User: The target is a DUF305 domain-containing protein from Hyphomicrobiales, possibly just one domain of it: MKKIIAALCISCASIGYSAAQNVNQNIVDKAQGAASAVSQTLSASSTALDKVNESMMKNMSVKMSGNADVDFIKMMLAHHKGAVDMAEVELQYGKDPEARKLAETIISAQQKEITEMQDWLKKHDSQ

The starting antibody Fv is: VH: EVQLVESGGGLVQPGGSLRLSCAASGFTFGDHAIHWVRQAPGKGLEWVAYINTNSGLQYYADSVKGRFTISADTSKNTAYLQMNSLRAEDTAVYYCARALDRVHPLVMDYWGQGTLVTVSS VL: DIQMTQSPSSLSASVGDRVTITCRASQSIDDYLAWYQQKPGKAPKLLIYSANTLQSGVPSRFSGSRSGTDFTLTISSLQPEDFATYYCQQHFRSPATFGQGTKVEIK

Folding the sequences together gives this model.
């Protein structure tokens, strides 16, 4: 009895598995499509994040000096400023307490490192 | 010492334009956002605009959106407010103020003394 | 937009009095509230931010507190230099919004 049901369930599970995968993929596709549409509908925050990303990438395009320490600090400084700018967009538009708290934590930690990197540059890039 | 000095206020007719300047000194300009806040005669404070001086991101009050443009020139440590299509209700003292820090972008710790804009026929 | 409602619109008090000004937000703003002082013909001055954090250089007679969406500025012993208008401002989200102000007159 259970072995015959198990064999039918294996065949049903195989058919059900394929159908369940298709249904799950359709649900995932619809969720991703809905998230994309919502992102485009909320274009003010997405536009702000895109602009921050563009600014950060531009600022990270430093002219390489050949000194690994200087090049690293200059690039990482631009990266951190961009990350702080991105977190600020969350503080302008975000409503979720956990995401906002994370943004504040990111700002605090990376602003500390920004100060350290700026101080390092003052000592080692004084031309 | 931290200083913010507004300039460019004056008398202008409705529909006219004016550009305000906010010259900053005594701090790293790119580390602090800049706000414009206005106060109509005998009235309270109204937030107008905000700029992130590193990324150039701008935010505006609905009352000025499409008419005013905030900008910043980091090489001159100066923020600007371009005001177009001015109306009588834009008559106010305009203050610039800096954000306290990056964790508190909407807290304004230092303010200039303001510049008067009068919109009148 | 988040509306900030201050009360009272004005009050008169004597030097040495304890003065309380209230501000209510139209929705939750957590602790994201600042208080400013403005004297006639002068720019506003930051007193308190994050509901109860005193700005550097502000006298300790100023304090802030929160209960839900209700915020209070207290001056424990009013001084002659405290004659001013006081504004609350939410700093939770853009657009930043101010209360209409409370004028404190020394009597």
């Amino acid at each position: 009895m259970k072995k015959i049901i198990a064999a039918l369930c294996i065949s049903c599970a195989s058919i059900g598995y394929s159908a369940a995968q298709n249904v799950n993929q359709n649900i995932v596709d619809k969720a991703q499509g809905a998230a994309s549409a919502v992102s485009q509908t909320l274009s003010a925050s997405s536009t702000a994040l895109d602009k921050v990303n563009e600014s950060m990438m531009k600022n990270m395009s430093v002219k390489m000096s050949g000194n690994a320490d200087v090049d690293f600090i200059k690039m990482m400084l631009a990266h951190h400023k961009g990350a702080v700018d991105m977190a600020e967009v969350e503080l302008q538009y975000g409503k979720d307490p956990e995401a906002r708290k994370l943004a504040e934590t990111i700002i605090s930690a990376q602003q500390k490192e920004i100060t350290e990197m700026q101080d390092w540059l003052k000592k080692h890039d004084s031309q | 010492e931290v200083q913010l000095v507004e300039s460019g206020g004056g008398l202008v007719q409705p529909g006219g334009s004016l550009r305000l300047s906010c010259a900053a000194s005594g701090f790293t300009f790119g580390d602090h956002a800049i706000h414009w806040v206005r106060q109509a005669p005998g009235k309270g404070l109204e937030w107008v605009a905000y700029i992130n001086t590193n990324s150039g991101l701008q935010y505006y009050a609905d009352s000025v959106k499409g008419r005013f443009t905030i900008s910043a020139d980091t090489s001159k440590n100066t923020a600007y407010l371009q005001m177009n299509s001015l109306r009588a209700e834009d008559t106010a003292v305009y203050y610039c103020a800096r954000a306290l820090d990056r964790v508190h972008p909407l807290v304004m710790d230092y303010w200039g003394q303001g510049t008067l804009v009068t919109v009148s026929s | 937009d988040i509306q900030m409602t201050q009360s009272p619109s004005s009050l008169s008090a004597s030097v040495g009095d304890r003065v309380t000004i209230t501000c209510r937000a139209s929705q939750s703003i957590d602790d994201y509230l600042a208080w400013y002082q403005q004297k006639p013909g002068k720019a506003p001055k930051l007193l308190i931010y994050s509901a109860n954090t005193l700005q550097s250089g502000v006298p300790s007679r100023f304090s802030g507190s929160r209960s839900g969406t209700d915020f209070t500025l207290t001056i424990s012993s009013l001084q002659p230099e405290d004659f001013a208008t006081y504004y609350c401002q939410q700093h939770f989200r853009s657009p930043a919004t101010f209360g209409q102000g409370t004028k404190v007159e020394i009597k």

Where does it sit?

Expert: On a mostly helical surface. CDR-H2 meets Lys51, Asp85, Glu88 and Gln92, CDR-H3 reaches from Val84 to Ile107, and the light chain meets Lys95, Arg100 and Glu104. Antibody residues carry H: or L: and are numbered sequentially along each chain; unprefixed residues are the target's. All structures and outcomes here are computed, not measured.

User: What does H:Q58E do in CDR-H2?

Expert: Predicted affinity is essentially unchanged, so the starting design remains the baseline. H:Gln58 has no stable target contact, and the glutamate only grazes Lys51, probably too loosely for the opposite charges to matter.

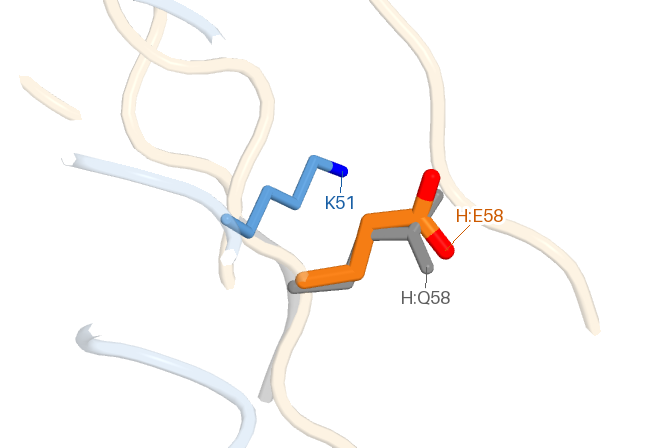
H:Q58E beside Lys51, with the old side chain gray, the new one orange and target residues blue. Only one of the repeated predictions is pictured each time, with dashes for its possible hydrogen bonds; a bond that most other predictions lack is treated as absent in the text.

User: And H:N54Y, in the same loop?

Expert: Predicted affinity decreases, and the change is dropped. H:Asn54 hydrogen-bonds to Asp85 and rests against it. The tyrosine design has no reliable modelled placement, though a bulky ring may fit poorly where a small amide serves.

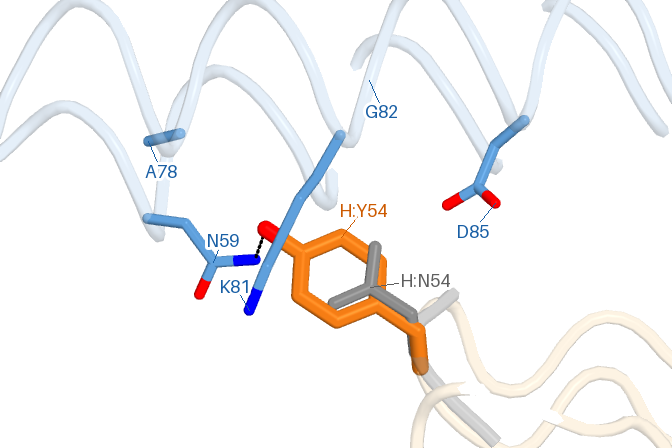
H:N54Y with Asn59, Ala78, Lys81, Gly82 and Asp85.

User: What if it is paired with a CDR-L3 change, as H:N54Y/L:S94I?

Expert: Predicted affinity decreases sharply, and neither is kept. L:Ser94 only brushes Gln92 in the baseline. The drop exceeds that of H:N54Y alone, suggesting that isoleucine adds a cost, but the complex is too uncertain to show why.

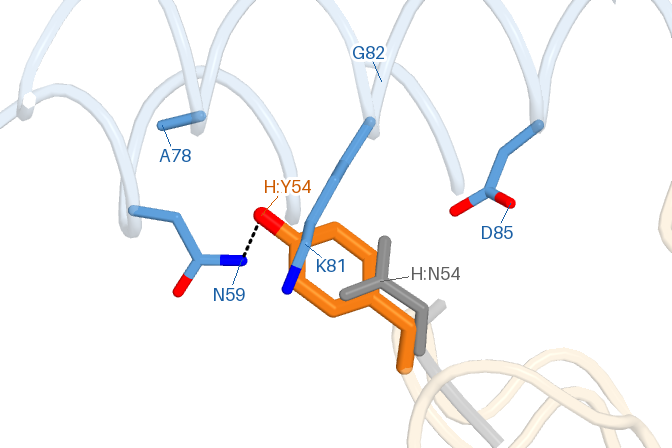
H:N54Y from this pair, near Lys81, Gly82 and Asp85.

User: How does H:S55N/L:S94E fare?

Expert: There is a large decrease in predicted affinity, so the baseline stands. H:Ser55 in CDR-H2 lies against Asp85, and both serines give way to larger side chains. Crowding is possible, but no trustworthy arrangement emerges, and the changes cannot be separated.

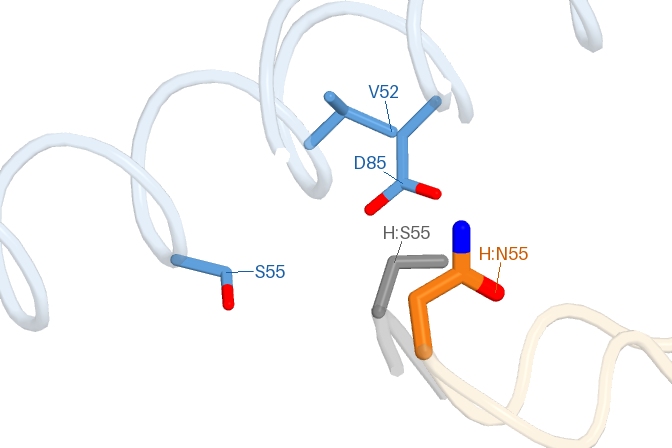
H:S55N with Val52, Ser55 and Asp85.

User: What about H:D31Y/L:F92Y, in CDR-H1 and CDR-L3?

Expert: Predicted affinity holds about level, and the pair is not adopted. H:Asp31 skims Gln111 and Gln118, whereas its replacement hydrogen-bonds to Gln118. L:Tyr92 keeps the phenylalanine's packing and backbone hydrogen bond with Arg100 and adds a bond to the Lys95 backbone. New hydrogen bonds may merely replace bonds to water.

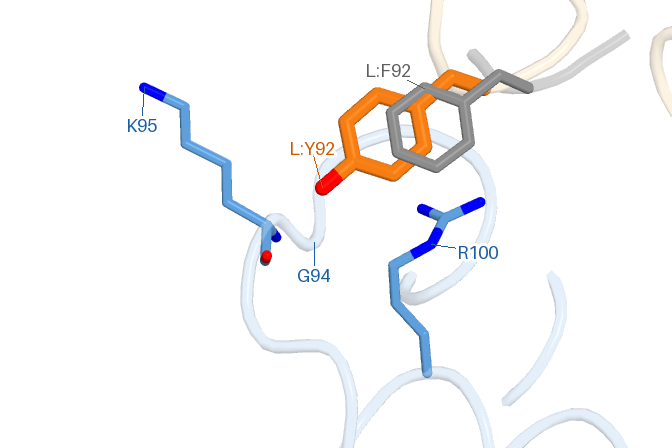
L:F92Y with Gly94, Lys95 and Arg100.

User: And H:N52R/H:L106I, in CDR-H2 and CDR-H3?

Expert: Predicted affinity decreases steeply, and both are discarded. In the baseline, H:Asn52 hydrogen-bonds to Asp85 and Glu88 while H:Leu106 leans on Gln92. The variant cannot be placed with confidence, and this step cannot say which change is responsible.

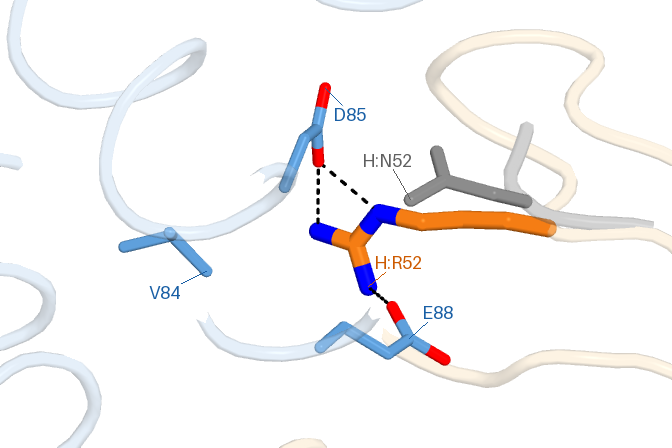
H:N52R with Val84, Asp85 and Glu88.

User: What happens with H:R102K/L:R93I, one in each CDR3?

Expert: Predicted affinity increases greatly, and this becomes the baseline. H:Lys102 keeps the arginine's Asp85 salt bridge and Val84 packing, and also reaches Gln111. L:Arg93 holds a positive charge close to Lys95; isoleucine removes it and settles against Gln92 and Tyr93. H:Tyr50 and H:Pro105 gain packing with Gln92, as does L:Phe92 with Lys95, while H:Ser55 leaves Asp85. Relief of repulsion is a plausible reason, although neither change is tested alone.

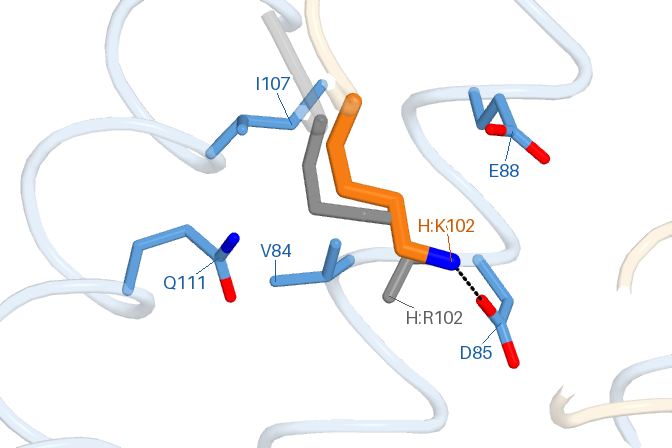
H:R102K with Val84, Asp85, Glu88, Ile107 and Gln111.

User: From there, what does H:Y50R/L:S94N do?

Expert: It makes no real difference to predicted affinity and is not kept. In CDR-H2, H:Tyr50 hydrogen-bonds to Glu88 and Gln92 and packs against the latter; arginine retains only the bond to Gln92. L:Asn94 preserves the serine's backbone-to-backbone bond with Gln92 but trades its other bond there for contact with Tyr93. H:Tyr59 gains a hydrogen bond to Gln92 and H:Lys102 a salt bridge to Glu88, so gains may offset losses.

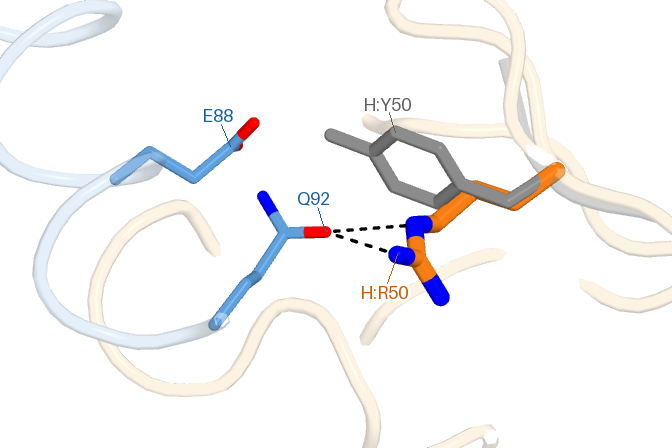
H:Y50R with Glu88 and Gln92.

User: And L:H91Y, in CDR-L3?

Expert: Predicted affinity decreases, leaving the baseline as it is. The histidine lies at the fringe of Arg100, and tyrosine only brushes Arg100 and Leu91. Meanwhile H:Pro105 loses its packing against Leu91, so the larger ring may disturb CDR-H3 while offering little itself.

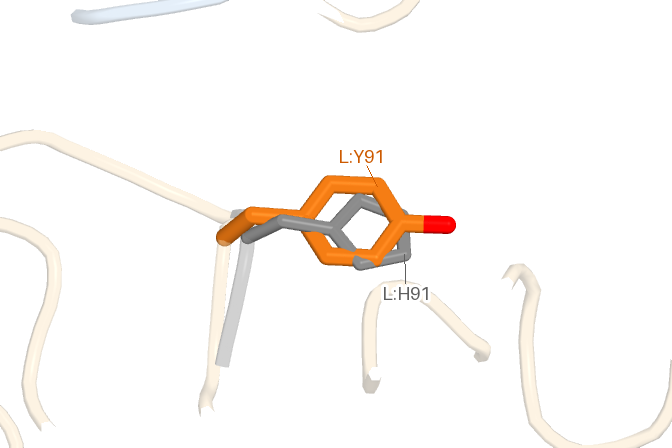
L:H91Y, with no target residue close enough to be drawn.

User: What about H:N52R by itself?

Expert: The result is a large decrease in predicted affinity, and the asparagine stays. Arginine packs against Glu88 and forms a salt bridge with it, but the asparagine's hydrogen bonds to Asp85 and Glu88 go. H:Lys102 switches from Asp85 to Glu88, which in turn loses its contacts with H:Tyr50 and H:Pro105. Despite its complementary charge, the long side chain appears to upset this polar network.

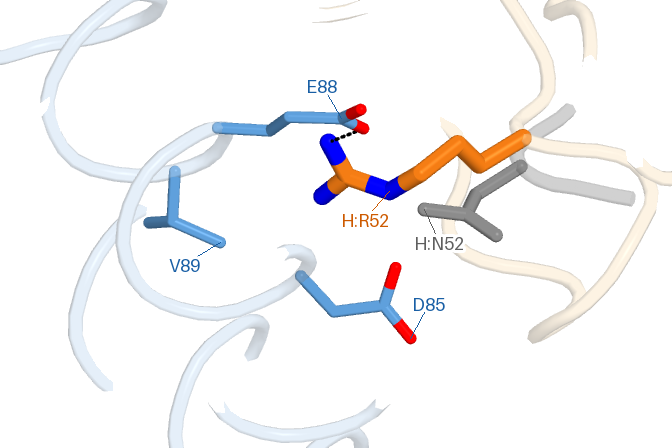
H:N52R with Asp85, Glu88 and Val89.

User: How does H:V103F in CDR-H3 do?

Expert: Predicted affinity increases, making this the new baseline. Valine rests on Glu104 and Ile107; phenylalanine keeps those contacts and extends to Ser108. The gain likely comes from covering more of the helix surface.

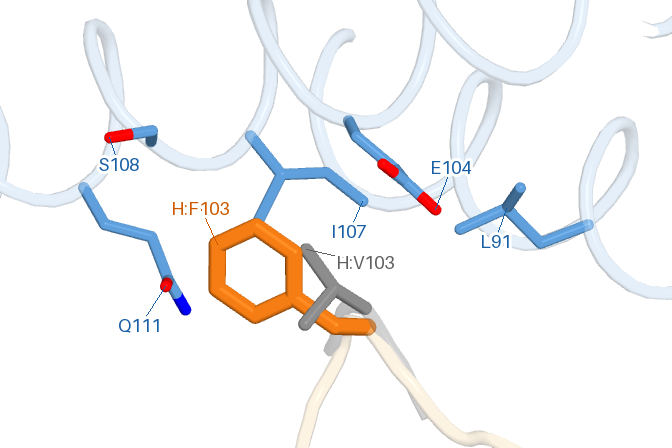
H:V103F with Leu91, Glu104, Ile107, Ser108 and Gln111.

User: And H:F103R/H:P105F, in that same loop?

Expert: Predicted affinity stays about the same, so the baseline is retained. H:Arg103 forms a salt bridge with Glu104 and still touches Ile107, but not Ser108. H:Phe105 covers Glu88, Leu91 and Gln92, as proline does. H:Tyr50 and H:Leu106 lose contact with Gln92, while CDR-H2 gains contacts with Lys51, Asp85 and Glu88. It looks like an even trade.

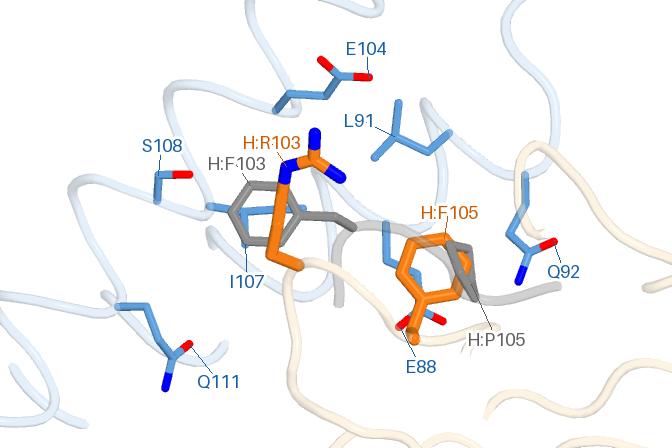
H:F103R/H:P105F with Glu88, Leu91, Gln92, Glu104, Ile107, Ser108 and Gln111.

User: What comes of H:A33G/H:Y50G, in CDR-H1 and CDR-H2?

Expert: Predicted affinity increases, and both changes join the baseline. Position H:33 has no lasting target contact before or after, and H:Gly50 gives up the tyrosine's contacts with Glu88 and Gln92. H:Tyr59 gains a hydrogen bond to Gln92 as L:Ser94 loses one. These contacts do not explain the gain; extra room may let the loops settle, but neither glycine can be credited alone.

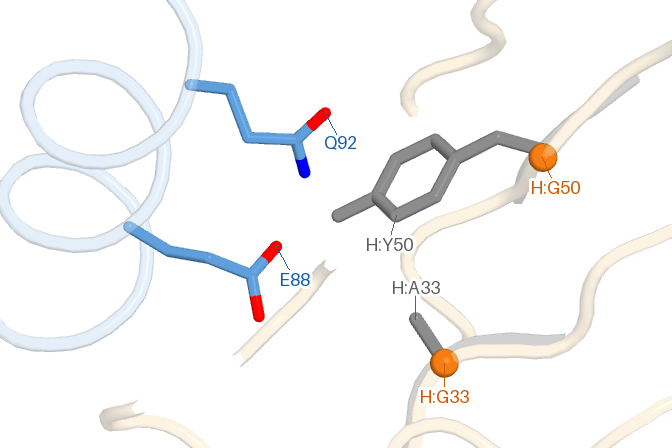
H:A33G/H:Y50G with Glu88 and Gln92.

User: What about H:L106Y/L:F92L?

Expert: Predicted affinity decreases substantially, and the pair is dropped. H:Tyr106 still meets Gln92, as leucine does. L:Leu92 keeps the phenylalanine's contacts with Arg100 but no longer reaches Lys95, and H:Lys102 loses Gln111. A missing ring at L:92, extra bulk at H:106, or both could be responsible.

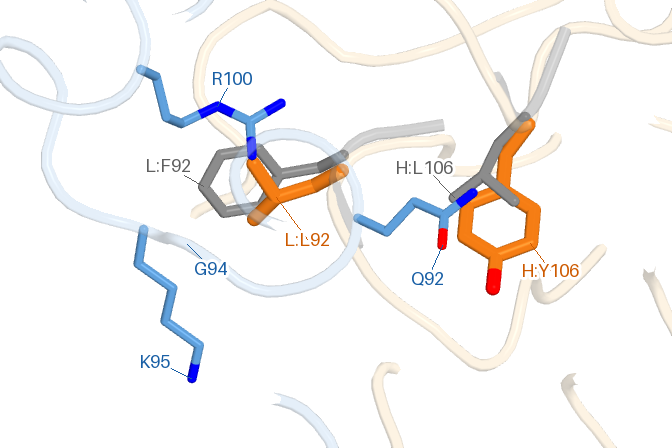
H:L106Y/L:F92L with Gln92, Gly94, Lys95 and Arg100.

User: And H:Y59E/H:L106N?

Expert: This decreases predicted affinity, so the baseline holds. H:Tyr59 in CDR-H2 packs against Gln92 and Tyr93 and hydrogen-bonds to Gln92; glutamate offers only a hydrogen bond to Tyr93. H:Asn106 loses the leucine's contact with Gln92. New contacts from H:Ser55 to Val52 and L:Ser94 to Tyr93 apparently cannot make up for uncovering Gln92.

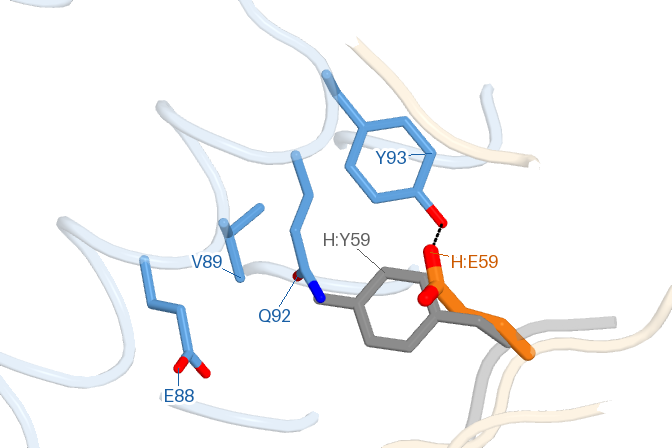
H:Y59E with Glu88, Val89, Gln92 and Tyr93.

User: Which design is best overall?

Expert: The one carrying H:A33G/H:Y50G/H:R102K/H:V103F/L:R93I, with a confidently modelled interface and a large increase in predicted affinity over the start: VH: EVQLVESGGGLVQPGGSLRLSCAASGFTFGDHGIHWVRQAPGKGLEWVAGINTNSGLQYYADSVKGRFTISADTSKNTAYLQMNSLRAEDTAVYYCARALDKFHPLVMDYWGQGTLVTVSS VL: DIQMTQSPSSLSASVGDRVTITCRASQSIDDYLAWYQQKPGKAPKLLIYSANTLQSGVPSRFSGSRSGTDFTLTISSLQPEDFATYYCQQHFISPATFGQGTKVEIK

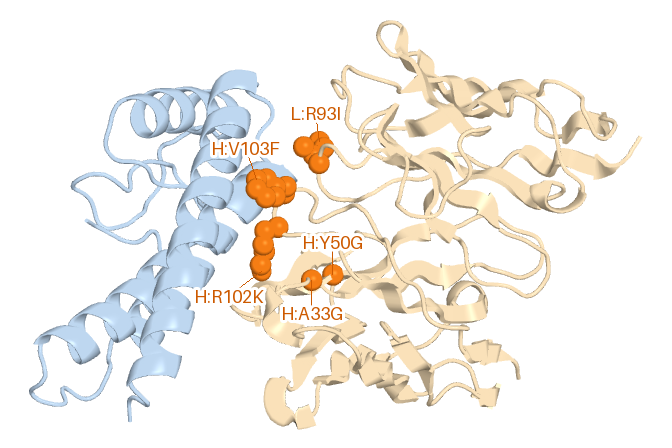
The final complex, target pale blue and binder pale orange, with side chains that differ from the start as orange spheres.

User: So what does this target want from a binder?

Expert: At the acidic Asp85 and Glu88, the predictions favor compact hydrogen-bonding asparagines at H:52 and H:54, with H:Lys102 supplying salt bridges. Around Gln92 and Tyr93 they favor close packing from H:Tyr59, H:Pro105, H:Leu106 and L:Ile93, plus the backbone bond from L:Ser94. Glycines at H:33 and H:50 are favored as a pair.

A large side chain at H:103 suits Glu104 and Ile107: phenylalanine improves on valine, and arginine does comparably alongside H:Phe105. Near Lys95 and Arg100, the models favor an aromatic ring at L:92 and an uncharged L:93, though both inferences rest on paired changes. L:Tyr32 bonds to Arg100 and Glu104, and H:Leu57 covers Ala48 and Lys51, but neither is varied.

The predictions argue against arginine at H:52, tyrosine at H:54 or L:91, and replacing H:Tyr59 and H:Leu106 together with smaller or more polar residues. An added salt bridge or hydrogen bond is no guarantee of higher predicted affinity, especially when neighboring contacts are lost.